The surface that the binder covered on its target, a DUF2203 family protein from a SAR202 cluster bacterium, was formed mainly by two helices, where aliphatic side chains lay among polar and charged ones. The binder was a minibinder of 63 residues. Every structure and every shift in binding described here was computed from modelled interfaces, and none was measured.

Target sequence: MFTLDGAQNLIPFLKEICSSISPLRNKVKDLNVEIKTLQIRMQGNGGAASHNHLDKLNSDLKSTVTKINEKISDIEAKGIIIKSIDPGLFDFEYVKDGREVYLCWKEGEDNIAYWHEKDTGFAGREKL

Starting binder sequence: MEESESEFRRRFAAFSAAFEILRDAGMSIDEALEFLLNKVFTPMSRETRERIVREIRERARKQ

Backbone model:
């Protein structure tokens, strides 16, 4: 369970992580395009240089995905519930008027200003 | 030897998040599964791999 102040103190951390994930997601997209383009050109008949290039692209893809997973792990380690990474959408377990609810923060919002019932999600957000 | 249900759920969540990223990037279901199972989330027991594949495919069918 979070206090409102405790959750608010984590928003700068979330802003920084969301900012760092966006270029990594773009790199995954670019690497996938490069891999598919090279595979088409090779059609199983590539030489050693082409296979070495494909190996490097796959290695870069693995590294990039691993970096994203490390950042996801950092968020989860603080007890934050990840609903989406891009756009970033995060829930914090909270007690409001004796009931367990979620505080909700979406990437682009200045601070936590909304809560919702556990079963309604983002669409059911109400202002604090 | 067998992973607890709680440990499986945490591993599945991490795998599922990575899977969705690769899918959004344009990989097919099979491409994303093969890459993650063989390159990123290794080593993993055969039982755990088979369960992850089953649950991912079930989730994808409902989408």
């Amino acid at each position: 369970m979070f206090t409102l102040d405790g959750a608010q103190n984590l928003i700068p951390f979330l802003k920084e992580i969301c900012s760092s994930i966006s270029p990594l997601r773009n790199k995954v997209k670019d690497l996938n395009v490069e891999i598919k383009t090279l595979q088409i050109r090779m059609q199983g008949n590539g030489g050693a240089a082409s296979h070495n290039h494909l190996d490097k692209l796959n290695s870069d893809l693995k590294s990039t995905v691993t970096k994203i997973n490390e950042k996801i792990s950092d968020i989860e380690a603080k007890g934050i519930i990840i609903k989406s990474i891009d756009p970033g959408l995060f829930d914090f377990e909270y007690v409001k008027d004796g009931r367990e609810v979620y505080l909700c923060w979406k990437e682009g919002e200045d601070n936590i200003a909304y809560w919702h019932e556990k079963d309604t999600g983002f669409a059911g957000r109400e202002k604090l | 030897m067998e992973e607890s249900e709680s440990e499986f759920r945490r591993r599945f969540a991490a795998f599922s998040a990575a899977f969705e990223i690769l899918r959004d990037a344009g990989m097919s279901i099979d491409e994303a599964l093969e890459f993650l199972l063989n390159k990123v989330f290794t080593p993993m027991s055969r039982e755990t791999r088979e369960r992850i594949v089953r649950e991912i495919r079930e989730r994808a069918r409902k989408q």

At the outset, the binder's first helix set A17 against target I72, I21 against target V28 and I68, and A25 against target V28 and K29. A loop led to the second helix, whose F35 and V40 lay along target L61, K62 and V65. This design was the initial running best.

The first step combined M27→K and F35→Q, and the resulting complex was likely far looser than with the running best. Binder M27, in the loop, had grazed target N32, K36 and L61, while F35 had rested on L61 and K62. The variant could not be placed reliably. Both changes put polar groups near a leucine, a plausible cost that could not be divided between them.

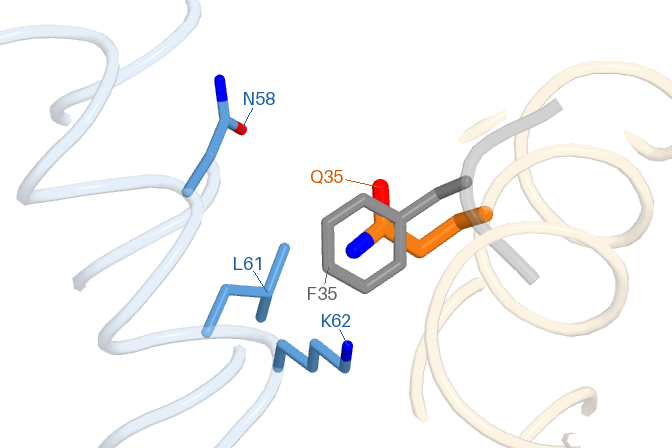
F35→Q beside target N58, L61 and K62, with the old side chain gray, the new one orange and the target's residues blue. These views use one predicted model apiece and draw its polar contacts as dashes; the text follows the consensus of the predictions, so the two can differ.

For the variant with I21→Y and E31→W, the predicted strength of binding shrank greatly. Binder I21 had fitted against target V28 and I68, and E31, on the second helix, had formed a salt bridge with target K36. No dependable arrangement emerged with the two bulky rings, and either might have been responsible.

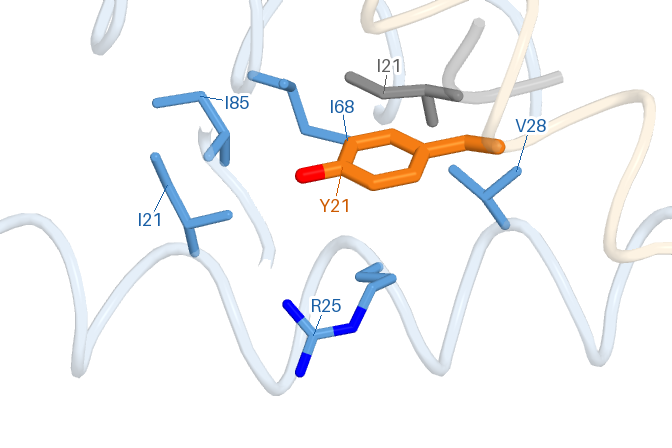
Binder I21→Y with target I21, R25, V28, I68 and I85.

The E31→W substitution alone reduced predicted affinity. The tryptophan gave up the salt bridge and leaned on target L61, while binder M27 settled against target N32 and L61. The added packing apparently did not pay for a large ring in place of an acid. The milder loss suggested that I21→Y had contributed to the previous one.

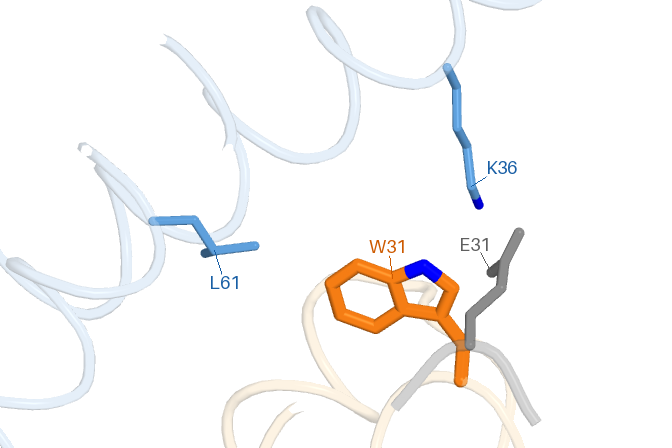
E31→W with target K36 and L61.

Together, L22→R and F35→L made the binder bind much worse in the model. Binder L22, on the first helix, had lightly touched target V28, L61 and V65. The variant adopted a different pose, with R22 hydrogen-bonded to target N69 and paired with E76, and L35 only brushing N69. The new polar contacts thus came with the loss of the original fit.

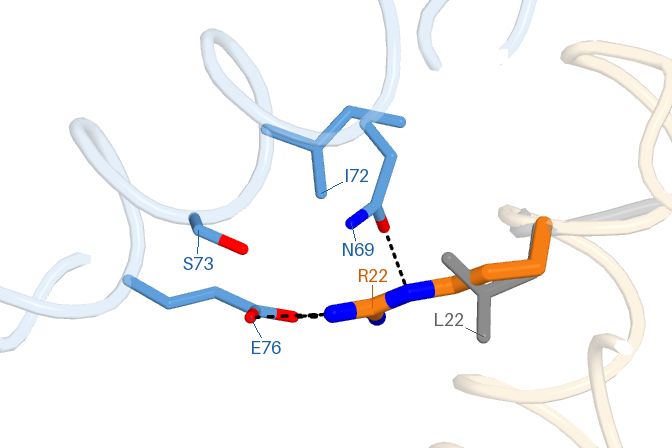
L22→R with target N69, I72, S73 and E76, the old binder laid onto the new pose.

Relative to the running best, A18→D with I21→G gave a much poorer predicted binder. Binder A18 had sat just within reach of target V65 and N69, and the variant found no trustworthy pose. Aspartate may have brought a charge too near the valine, while glycine removed the side chain covering target V28 and I68 and could have weakened the helix.

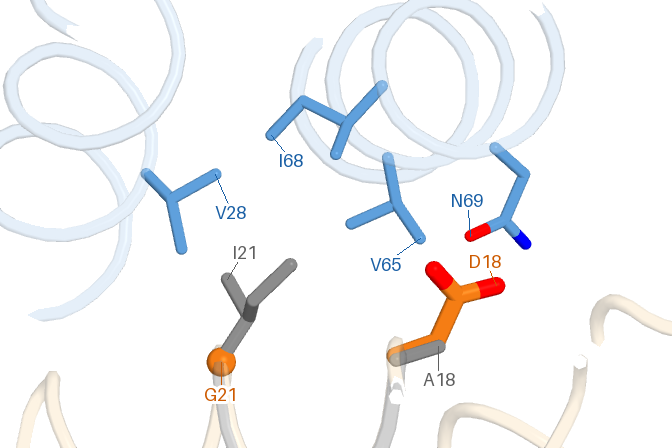
I21→G and A18→D with target V28, V65, I68 and N69, the variant laid onto the earlier design's pose.

From E31→D with F41→L, no appreciable effect on affinity was expected. The shorter acid no longer reached target K36, and leucine at binder loop position 41 only skimmed target N69, where phenylalanine had rested. Binder L22 gained contact with target V65 as binder I21 lost V28. The salt bridge therefore seemed dispensable, at least in this pairing. Neither change was kept.

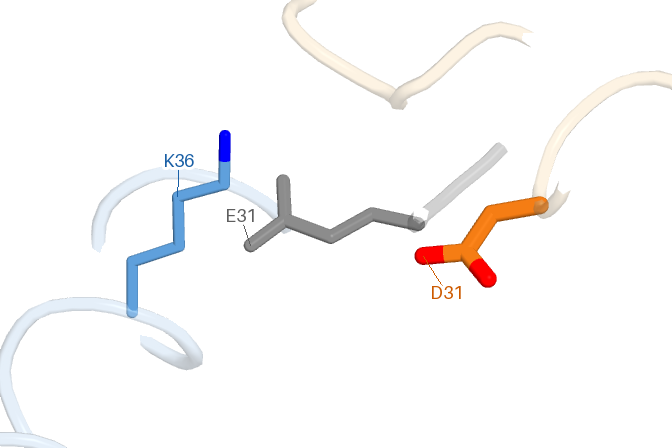
E31→D with target K36.

The complex formed with the binder bearing A14→I was likely far tighter than with the running best. Alanine, on the first helix, had scarcely reached target N69, whereas isoleucine lay against N69, I72 and S73. The larger branched side chain probably filled vacant space and buried nonpolar surface. This variant became the running best.

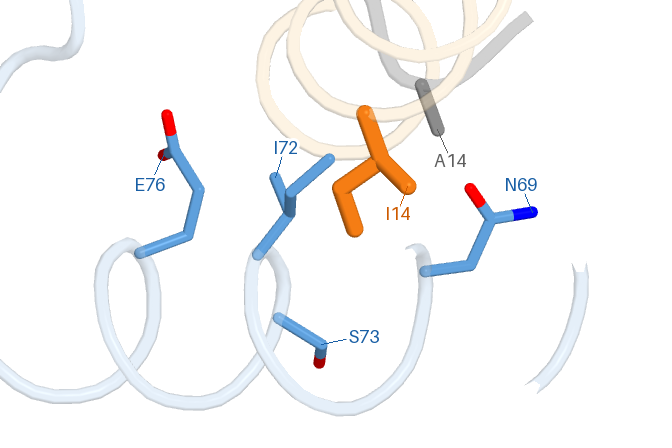
A14→I with target N69, I72, S73 and E76.

With I21→L and V40→E, computed binding strength fell sharply. Leucine kept the isoleucine's contacts with target R25, I68 and I85 but lost V28. Glutamate exchanged the valine's contact with target V65 for a salt bridge to K62, and binder I14 and F41 both lost target N69. The ion pair seemed a poor return for the lost packing, although neither change was isolated.

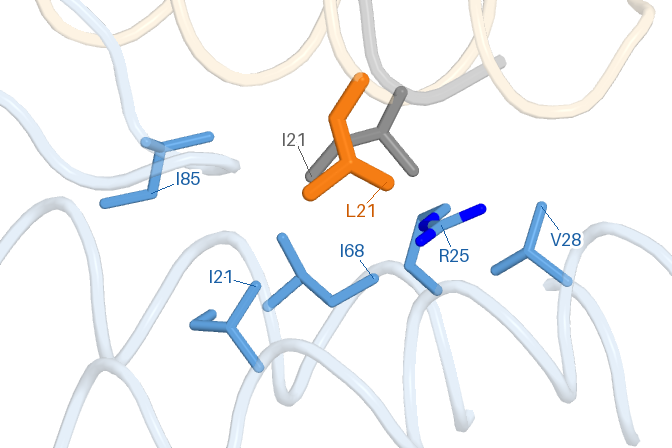
Binder I21→L with target I21, R25, V28, I68 and I85.

The paired substitutions A25→L and F35→A greatly reduced predicted affinity. Binder A25 had nestled against target V28 and K29, its backbone hydrogen-bonded to N32, and F35 had spanned target L61, K62 and V65. The model gave no convincing complex. Crowding at the first site, a gap at the second, or both could have explained this.

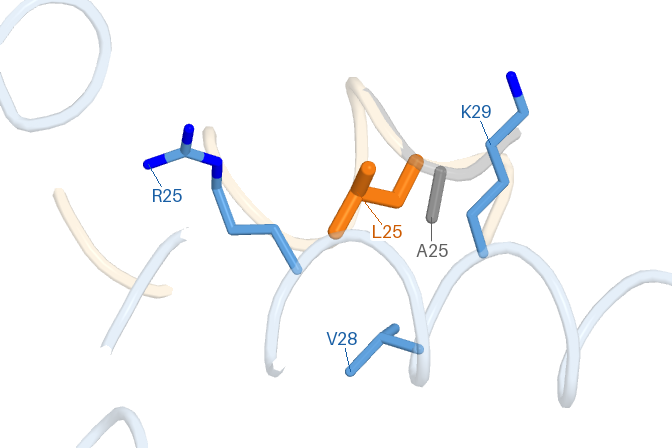
Binder A25→L with target R25, V28 and K29.

With R10→M, the binder was predicted to bind no differently. Arginine, on the first helix, had donated a hydrogen bond to target S73; methionine made no lasting contact, while binder M27 gained one with target N32. The hydrogen bond was presumably worth little, as is common where water competes. The change was set aside.

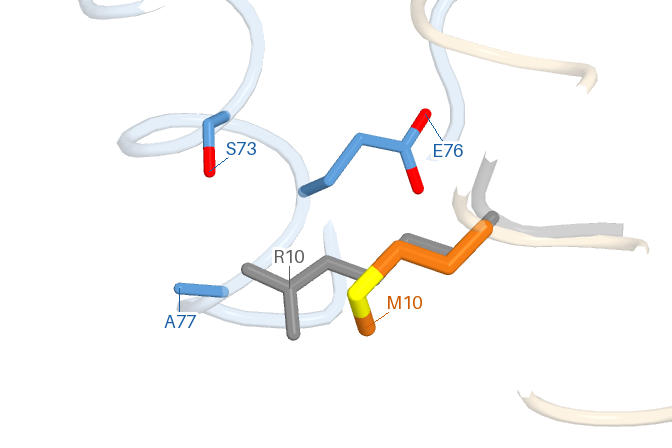
R10→M with target S73, E76 and A77.

Compared with the running best, E34→A with F35→Y yielded a poorer binder in the prediction. Binder position 34 had no stable contact with the target before or after. Tyrosine stayed on target L61 and hydrogen-bonded to the backbone of K62, but lost the phenylalanine's packing against K62 and V65, which made it the likelier cause.

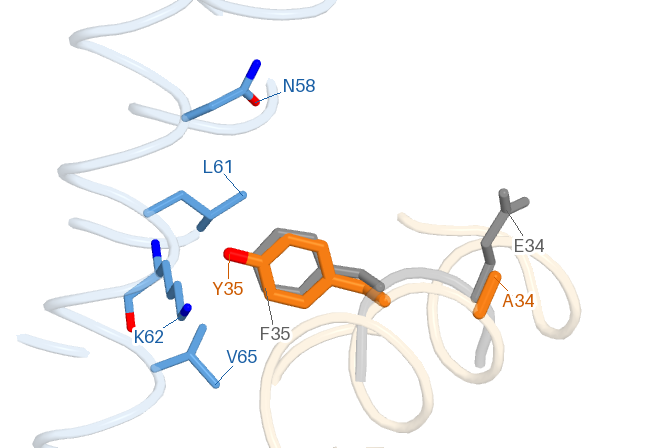
F35→Y and E34→A with target N58, L61, K62 and V65.

The expected effect of L22→F on affinity was strongly detrimental. Binder L22 had only grazed target V28 and V65, yet phenylalanine left no credible pose. Light contact evidently did not imply spare room: the ring may have crowded the interface or disturbed the binder's own core.

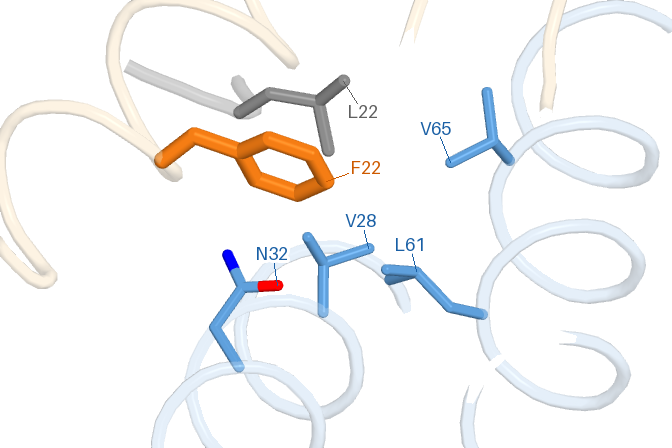
L22→F with target V28, N32, L61 and V65.

The complex carrying A17→M and F35→Y was likely looser than with the running best. Methionine extended the alanine's contact with target I72 to I82, S84 and I85, while tyrosine again traded packing on target K62 and V65 for the backbone hydrogen bond. Any benefit from the longer reach was too small to carry the pair.

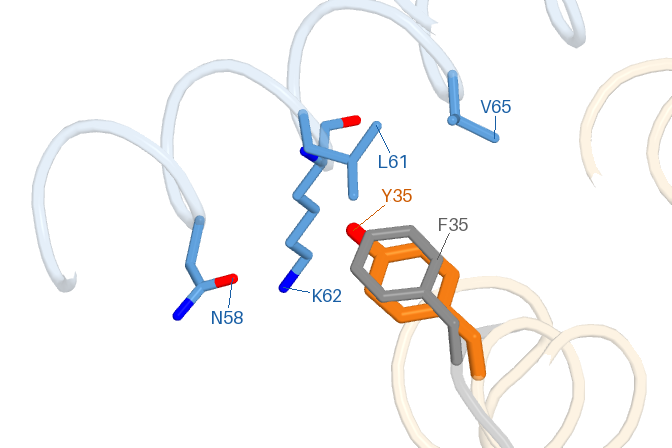
F35→Y, made alongside A17→M, with target N58, L61, K62 and V65.

For F35→Y by itself, predicted binding also weakened. The ring retained target L61 and V65, but met K62 through the backbone hydrogen bond instead of packing. Binder R10 and I14 gained target E76, and I14 left N69. The added hydroxyl alone was thus enough to do harm, perhaps because it was costly to strip of water or displaced the ring.

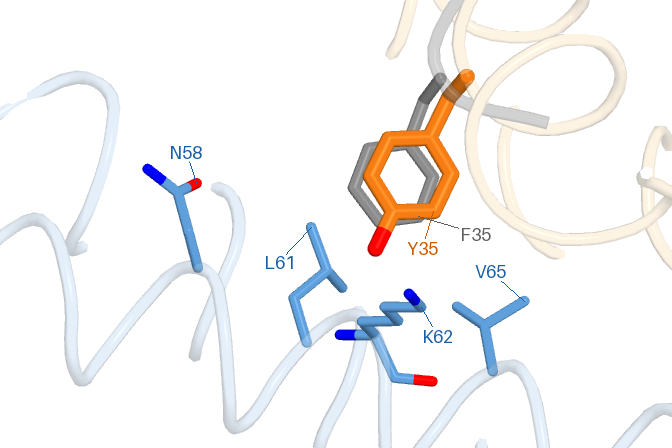
F35→Y alone with target N58, L61, K62 and V65.

The combination of M27→F and V40→I enhanced predicted affinity. Phenylalanine rested firmly on target N32 and L61, which methionine had merely brushed, and isoleucine added target N69 to the valine's contact with V65. Binder R10 and I14 met target E76, with I14 leaving N69. Both changes plausibly improved the nonpolar fit, and they entered the running best together, their shares unknown.

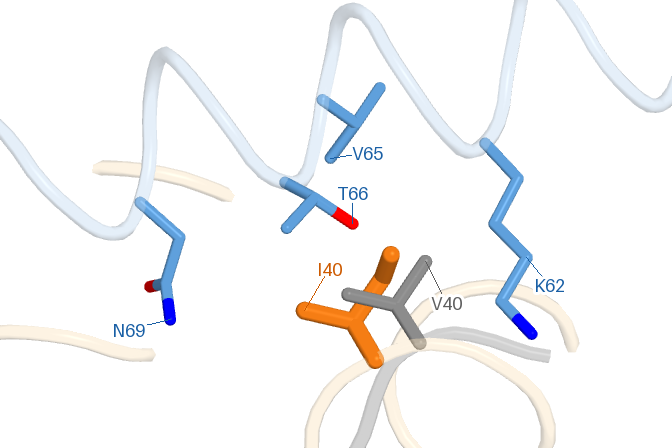
V40→I with target K62, V65, T66 and N69.

F27→W made the binder bind far worse in the model. Tryptophan preserved the phenylalanine's contacts with target N32 and L61 and added a hydrogen bond to N32. The contacts did not explain the loss, though the larger ring may have strained the binder's loop.

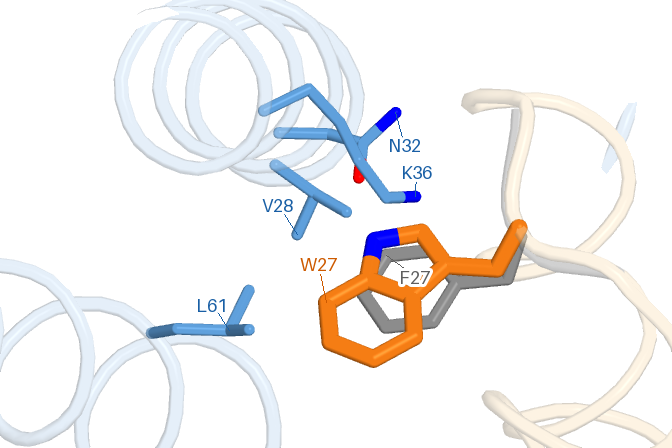
F27→W with target V28, N32, K36 and L61.

Against the running best, D24→N with P43→G produced a better predicted binder. Binder D24, on the first helix, had lain near the like charge of target D86, and asparagine replaced that repulsion with a hydrogen bond. Binder A17 also gained target I85, and binder E20 gained packing and a hydrogen bond with target S84. Loop position 43 held no steady contact either way. Charge relief was the readier explanation, but glycine might have helped indirectly, and both changes were kept.

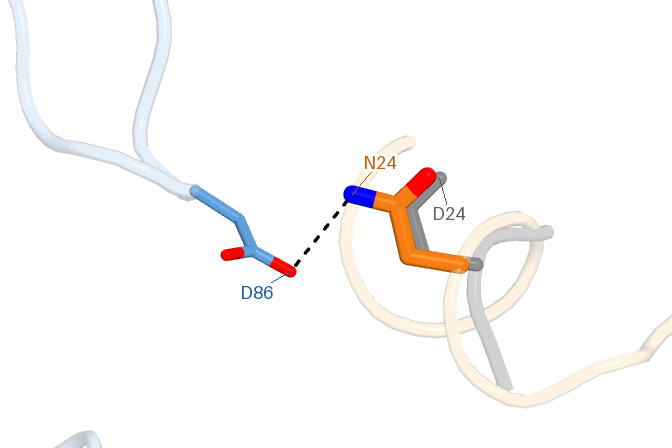
D24→N with target D86.

This variant was the best overall, with a confidently modelled interface and far stronger predicted binding than the starting design. It carried A14→I, D24→N, M27→F, V40→I and P43→G.

Final binder sequence: MEESESEFRRRFAIFSAAFEILRNAGFSIDEALEFLLNKIFTGMSRETRERIVREIRERARKQ

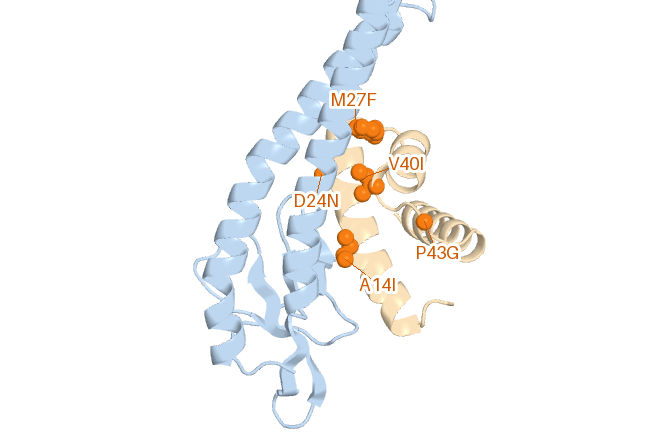
The whole final complex, with the target pale blue, the binder pale orange and the side chains that differ from the start as orange spheres.

For this target, the predictions favored closely fitted nonpolar side chains along both helices. The clearest case was isoleucine at binder position 14, against target I72 and S73. Phenylalanine at binder 35 suited target L61, K62 and V65, and leucine remained preferred at binder 22. With evidence only from paired changes, the predictions also favored binder I21 against target I68 and I85, a small A25 against target V28 and K29, F27 against target L61, I40 against target V65, and a neutral N24 facing target D86.

They disfavored larger rings at binder positions 22 and 31, tryptophan at 27, a hydroxyl on the ring at 35, and probably charges in place of nonpolar contacts. The polar contacts of binder R10 and E31 appeared expendable, and a new hydrogen bond or salt bridge did not improve predicted binding where it came at the expense of packing.